Side-chain choices in a minibinder against a deer UPAR/Ly6 domain protein

The starting design was a helical minibinder of 89 residues, resting mainly by its third and fifth helices on a UPAR/Ly6 domain-containing protein from Cervidae, the deer family.

Target sequence: MILLPIVLMTLECFQCYRVNASGVCESRGGTCQTKENQQCFLRKIYEGGKLSYGHQGCSQLCIPMKLFNLNITVEYKCCQDSPLCNKF

Starting binder: HRIEIALNLLRQGDLDRFSDFIKKYYKLLSIEDLFEYLYILAQEKDEKLVREASRRAAREVFGVSESDVDENVENMMEAVENMRKIMAQ

Predicted starting complex, target first:
């Protein structure tokens, strides 16, 4: 029996619930594999102009943005160009 | 339900009521509420209206200083466009 190769645009991404300001995952770090219509995401939270924490993972709803108020900035980046592209 | 109300206020050009509604019912630093807000703005084709709504939000909802309003607005307009691309497929 010959199985047709399934050509999936899948991607390995860093997966971390909470990355600290030094770029170290405070949980056990790992990876996720993108599913259909997912990308790698990286979200950085800045407080008082300084990087405070972030998040990494796979998501099907990933919208690049950088928005802020007086004290907090949220930067959300998306990538699908290479494995592990959502490096902190 | 709230999406429909907000979109109707925006399309009417009633930016005072639109801004008050967003301020009352949305927490725009919450990622879920921010995405819903972007979805509302992305549905309006009148770019001048979306930009004016974004300027109001920068001042009244995000609370940025006047020197930062233009940057906040341009960041919002880029986010709206990215949402439109996702909505297109």
């Amino acid at each position: 029996m010959i199985l047709l190769p399934i050509v999936l645009m899948t991607l390995e991404c860093f997966q971390c619930y909470r990355v600290n300001a030094s770029g170290v995952c405070e949980s056990r770090g790992g990876t996720c594999q993108t599913k259909e219509n997912q990308q790698c995401f990286l979200r950085k939270i800045y407080e008082g102009g300084k990087l405070s924490y972030g998040h990494q993972g796979c998501s099907q709803l990933c919208i690049p943005m950088k928005l802020f108020n007086l004290n907090i900035t949220v930067e959300y980046k998306c990538c699908q160009d290479s494995p592990l592209c959502n490096k902190f | 339900h709230r999406i429909e109300i907000a979109l109707n206020l925006l399309r009417q050009g009633d930016l005072d009521r639109f801004s008050d509604f967003i301020k009352k019912y949305y927490k725009l630093l919450s990622i879920e509420d921010l995405f819903e807000y972007l979805y509302i703005l992305a549905q309006e084709k009148d770019e001048k209206l979306v930009r004016e709504a974004s300027r109001r939000a920068a001042r009244e909802v995000f609370g940025v200083s006047e020197s930062d309003v233009d940057e906040n607005v341009e960041n919002m307009m880029e986010a709206v466009e990215n949402m439109r691309k996702i909505m297109a497929q």

All structures and binding outcomes here were computed from models of the complex, not measured.

On binder helix 3, L34, F35 and L38 covered a hydrophobic patch of target L61, I63, M65, L67 and Y76. Helix 5 followed the target from F68 back to L61, with binder N72, N75 and N82 hydrogen bonding to the backbone of target F68, K66 and P64, respectively. Each round was compared with the parent sequence, the best design up to that point.

Round 1 made L34->F + D68->E, and predicted binding was reduced. Binder L34 in helix 3 had lain against target M65 and L67, and D68 in helix 5 against target F68. Both replacements were larger, but the variant could not be placed reliably, and neither could be blamed alone.

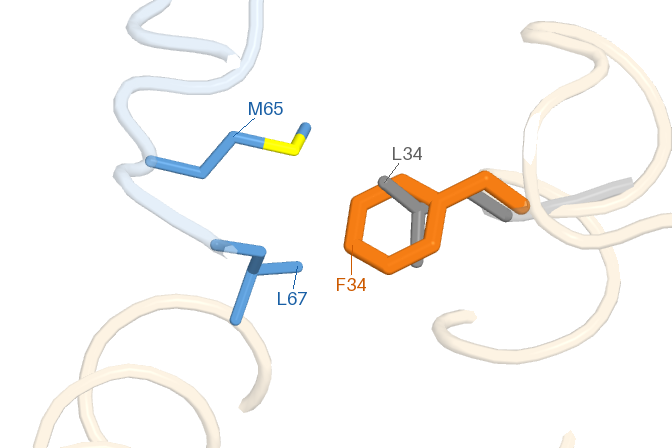
L34->F near target M65 and L67, overlaid on the earlier pose, with the old side chain gray, the new one orange and target residues blue. In every panel, a dashed line is a polar contact in that particular model; the description keeps to bonds found in a majority of the models.

In round 2, I86->F outperformed the parent sequence in silico and was kept. Near the end of helix 5, the new ring touched target L61 and I63, as isoleucine had, while binder L38 lost contact with I63. A broader side chain may have covered these greasy loop residues better.

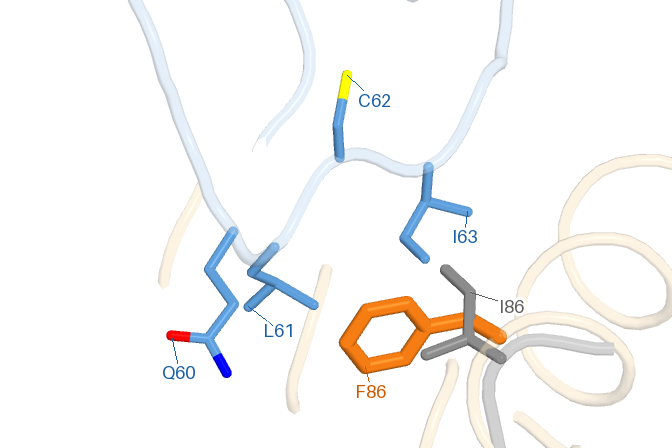
I86->F with target Q60, L61, C62 and I63.

With I31->W in round 3, the modelled interaction got much weaker. Binder I31 in helix 3 had only grazed target R43 and M65. Tryptophan may have been hard to accommodate in this parent sequence, though no dependable complex emerged to show why.

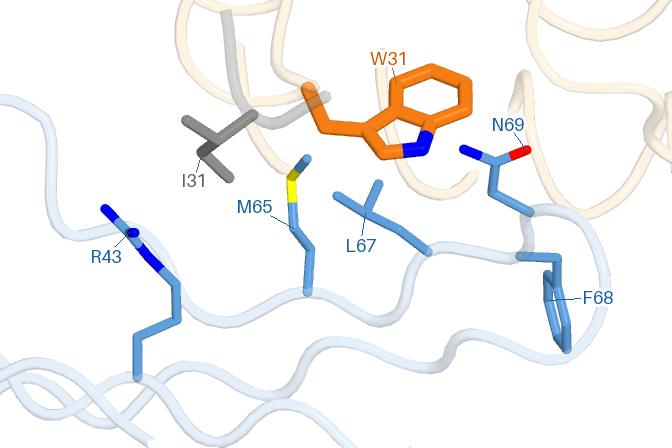
I31->W with target R43, M65, L67, F68 and N69.

Round 4 combined E71->Q + A79->E and underperformed badly in silico, leaving the binding arrangement uncertain. In helix 5, E71 had touched target F68, and A79 had just reached target I63, P64 and M65. A charge beside those nonpolar residues could be costly, but the substitutions were not separated.

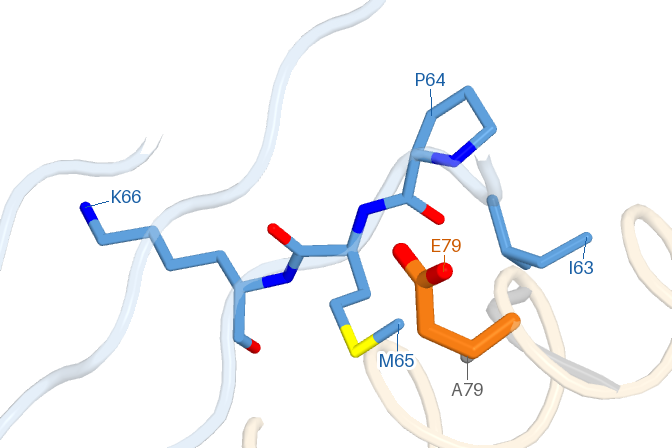
A79->E, overlaid on the earlier pose, with target I63, P64, M65 and K66.

L34->E, in round 5, reduced predicted binding. The glutamate gave up leucine's contact with target M65, kept L67, and formed a salt bridge with target R43 and a hydrogen bond to Y76. However, binder N75 lost its bond to the target K66 backbone, and binder D68 left target F68. In this setting, such losses may have outweighed the gains.

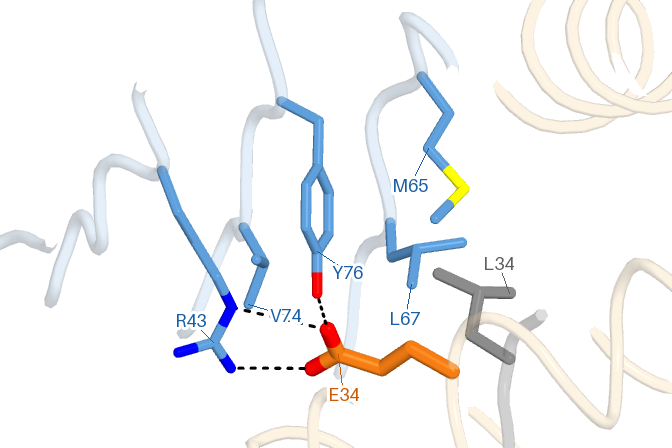
L34->E with target R43, M65, L67, V74 and Y76.

Round 6 introduced A79->P, and predicted binding fell sharply. The alanine's slight contacts with target I63, P64 and M65 gave way to an unresolved interface. Proline lacks the backbone NH that a helix needs, so it probably distorted helix 5.

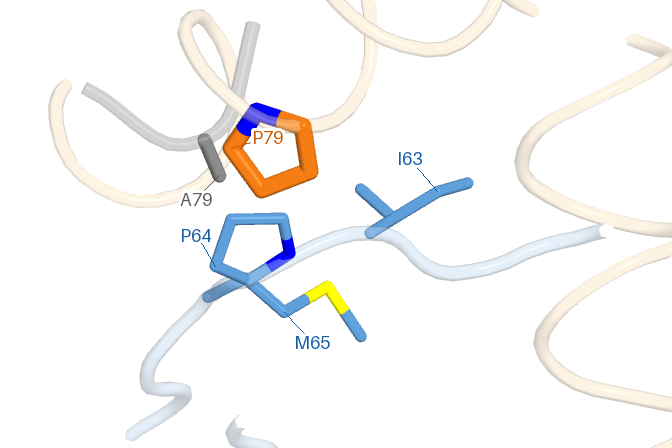
A79->P with target I63, P64 and M65.

The modelled interaction got weaker with I31->T in round 7. Where isoleucine had made only glancing contacts, threonine hydrogen bonded to target R43 and Y76. Meanwhile, binder N72 and N82 lost side-chain packing against target F68 and P64. The new bonds apparently did not compensate for the rearrangement.

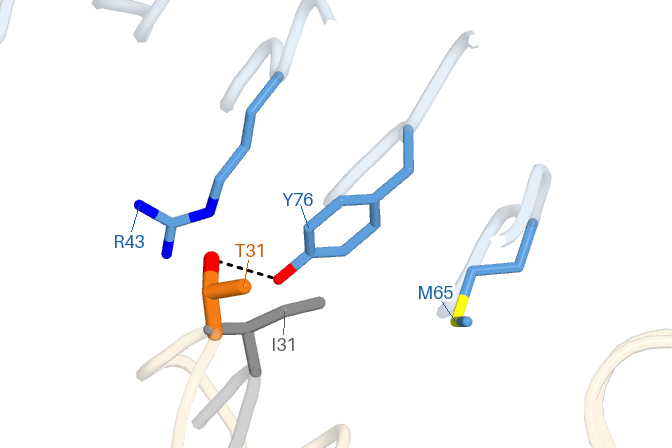
I31->T with target R43, M65 and Y76.

In round 8, F86->L greatly reduced predicted binding. The ring had covered target L61 and I63, and with leucine no trustworthy placement was found. Since the original isoleucine had supported an interface, shape probably mattered here as well as hydrophobicity.

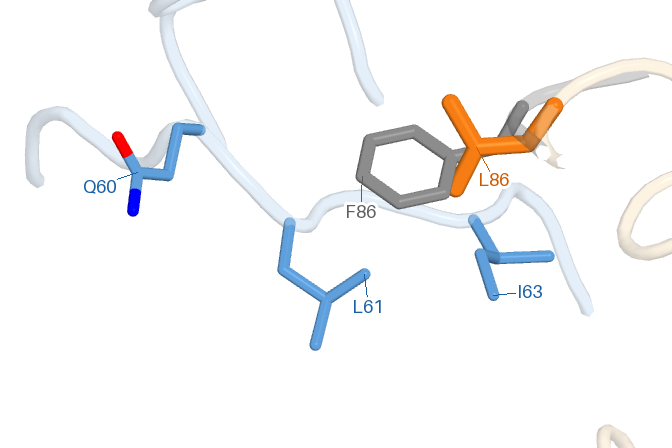
F86->L with target Q60, L61 and I63.

N82->W underperformed by a wide margin in silico in round 9, giving no credible complex. This helix 5 asparagine had rested on target P64 and hydrogen bonded to its backbone. A bulky indole would be unlikely to reproduce that close polar fit.

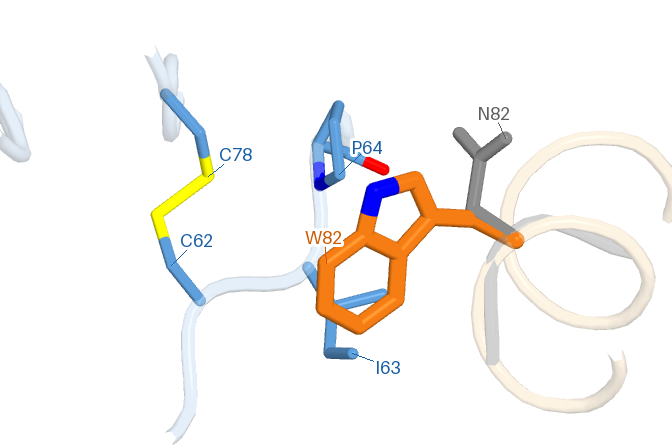
N82->W, overlaid on the earlier pose, with target C62, I63, P64 and C78.

Round 10 tried N82->P, and the modelled interaction again became far weaker, with no settled geometry. Proline could not donate a hydrogen bond to target P64 and may also have bent the helix. Both replacements suggested that the asparagine's amide was important.

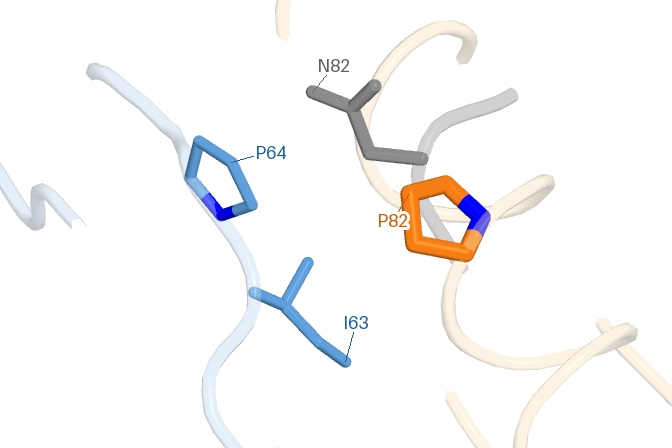
N82->P with target I63 and P64.

For F35->N + F86->Y in round 11, predicted binding dropped steeply. Binder F35 had spanned target L61, I63, M65 and Y76, and F86 had shared L61 and I63. Both substitutions brought polar groups to a greasy surface, a plausible cause, but the model was too uncertain to apportion the effect.

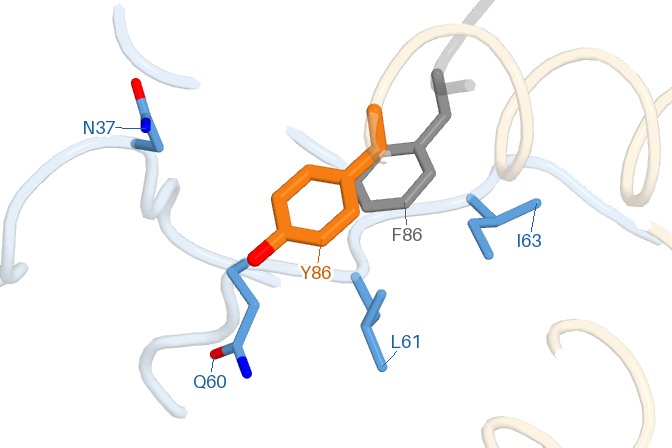
F86->Y with target N37, Q60, L61 and I63.

V64->G made the modelled interaction much weaker in round 12. From the binder loop before helix 5, valine had touched target F68 and N69. Glycine removed that side chain and probably loosened the loop, and the binder's position became unclear.

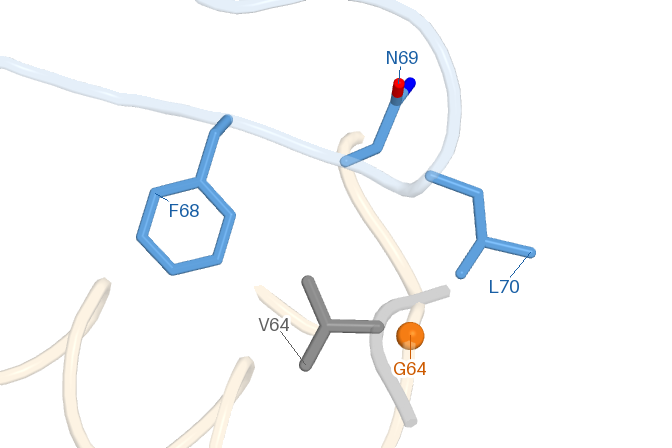
V64->G with target F68, N69 and L70.

Round 13 made F35->G, which strongly underperformed in silico and yielded no convincing complex. Removing the ring presumably left target L61, I63, M65 and Y76 poorly covered, and glycine also tends to destabilize helices.

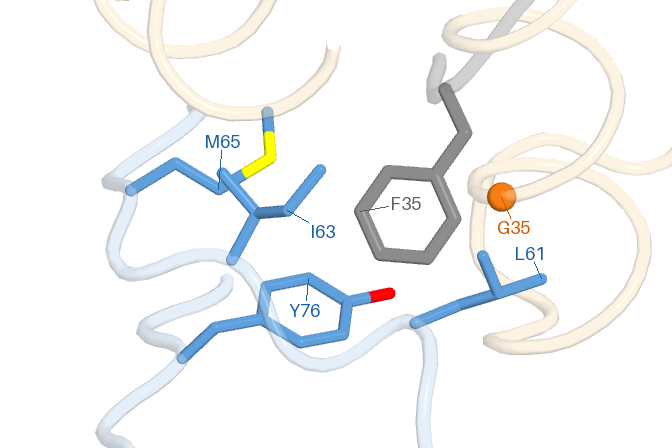
F35->G with target L61, I63, M65 and Y76.

With L38->F + N72->Q in round 14, predicted binding improved, and both entered the parent sequence. Binder F38 kept leucine's contact with target M65 and added L67. The longer Q72 also reached target L67 while preserving asparagine's packing and backbone hydrogen bond at target F68. Binder F35 shifted from target M65 to C62, and F86 let go of target L61. Better coverage of L67 may explain the gain, though neither substitution was tested alone.

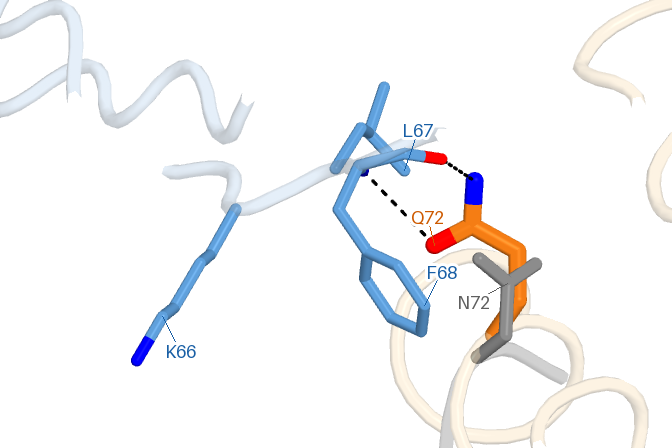
N72->Q with target K66, L67 and F68.

Round 15 returned to I31->W, and predicted binding was essentially unchanged, so isoleucine stayed. It had been touching target Y76, whereas tryptophan spread over target L61, C62, I63, M65 and Y76 and hydrogen bonded to the L61 backbone. The contacts did not explain why this brought no gain. Compared with round 3, the altered parent sequence seemed more tolerant of the large ring.

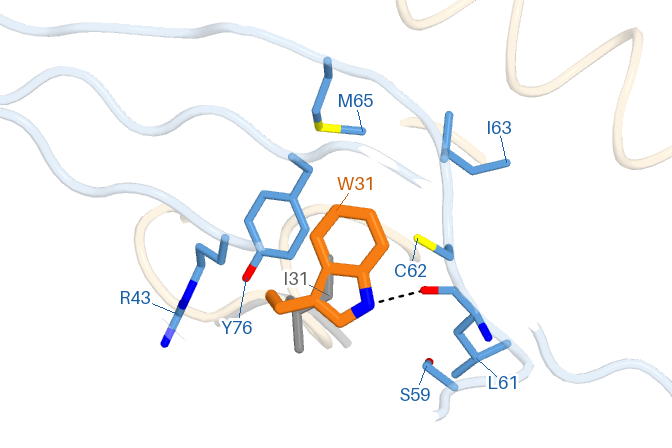
I31->W with target R43, S59, L61, C62, I63, M65 and Y76.

In round 16, Q72->Y left the modelled interaction far weaker and its geometry in doubt. Glutamine had fitted against target L67 and F68 while bonding to the F68 backbone. Asparagine had made that bond too, so the site seemed to suit an amide better than a large, rigid phenol.

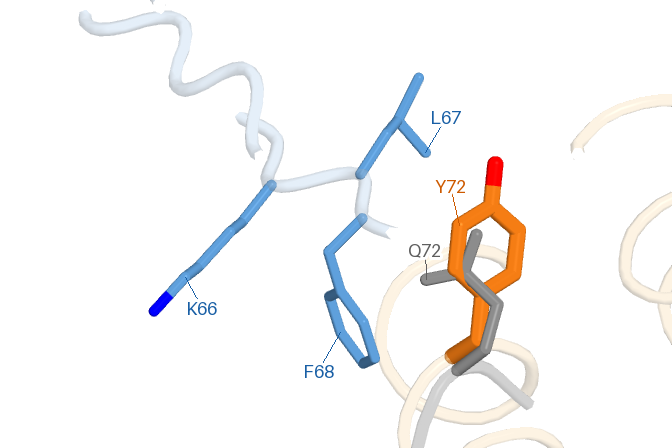
Q72->Y with target K66, L67 and F68.

Round 17 revisited L34->E, which outperformed the parent sequence in silico and was kept. Leucine had touched target M65, L67 and Y76. Glutamate retained L67 and Y76 and hydrogen bonded to the latter, without the salt bridge of round 5. Binder L29 gained target N69 and I72, and binder I31 gained target R43, although binder F62 and Q72 left target L67. This time binder N75 and D68 held their contacts, so F38 and Q72 may have provided a setting in which glutamate could help.

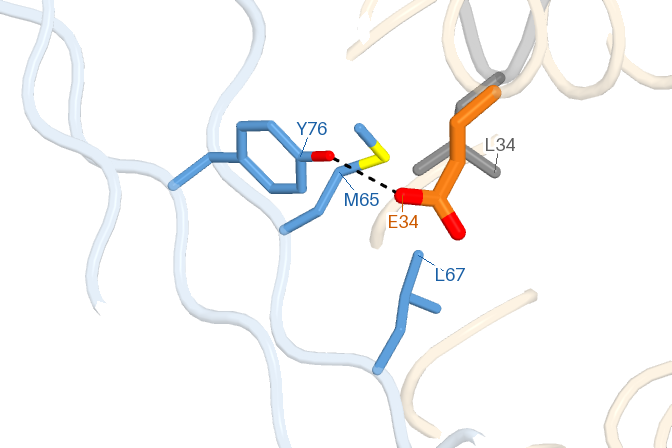
L34->E with target M65, L67 and Y76.

The best design overall carried L34->E + L38->F + N72->Q + I86->F. It far outperformed the starting design in silico, and its interface was modelled with confidence.

Final binder: HRIEIALNLLRQGDLDRFSDFIKKYYKLLSIEDEFEYFYILAQEKDEKLVREASRRAAREVFGVSESDVDEQVENMMEAVENMRKFMAQ

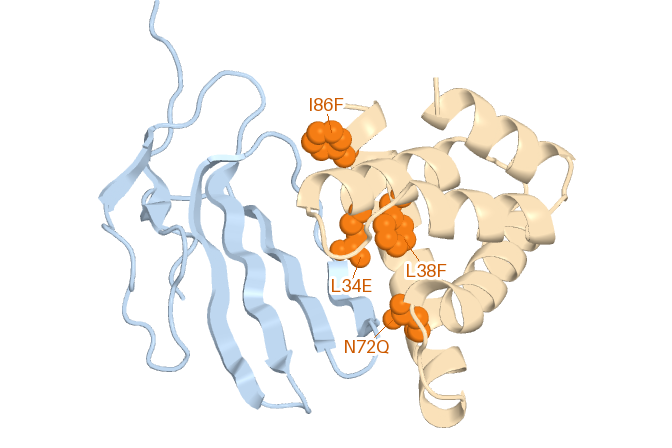
The final complex, with the target pale blue, the binder pale orange and the side chains that differ from the start as orange spheres.

Against this target, the predictions favored hydrophobic cover over L61, I63, M65 and L67, supplied by phenylalanines at binder positions 35, 38 and 86, with binder V64 against target F68. They also favored amides at binder positions 72, 75 and 82, bonding to the exposed backbone of target F68, K66 and P64. Binder position 79 was best left as alanine and position 31 as isoleucine, while glutamate at 34, facing target Y76, helped only once F38 and Q72 were present. The predictions argued against proline in helix 5, glycine at binder 35 or 64, leucine at 86, bulky aromatics at 72 or 82, and new polar contacts gained at the expense of the existing fit.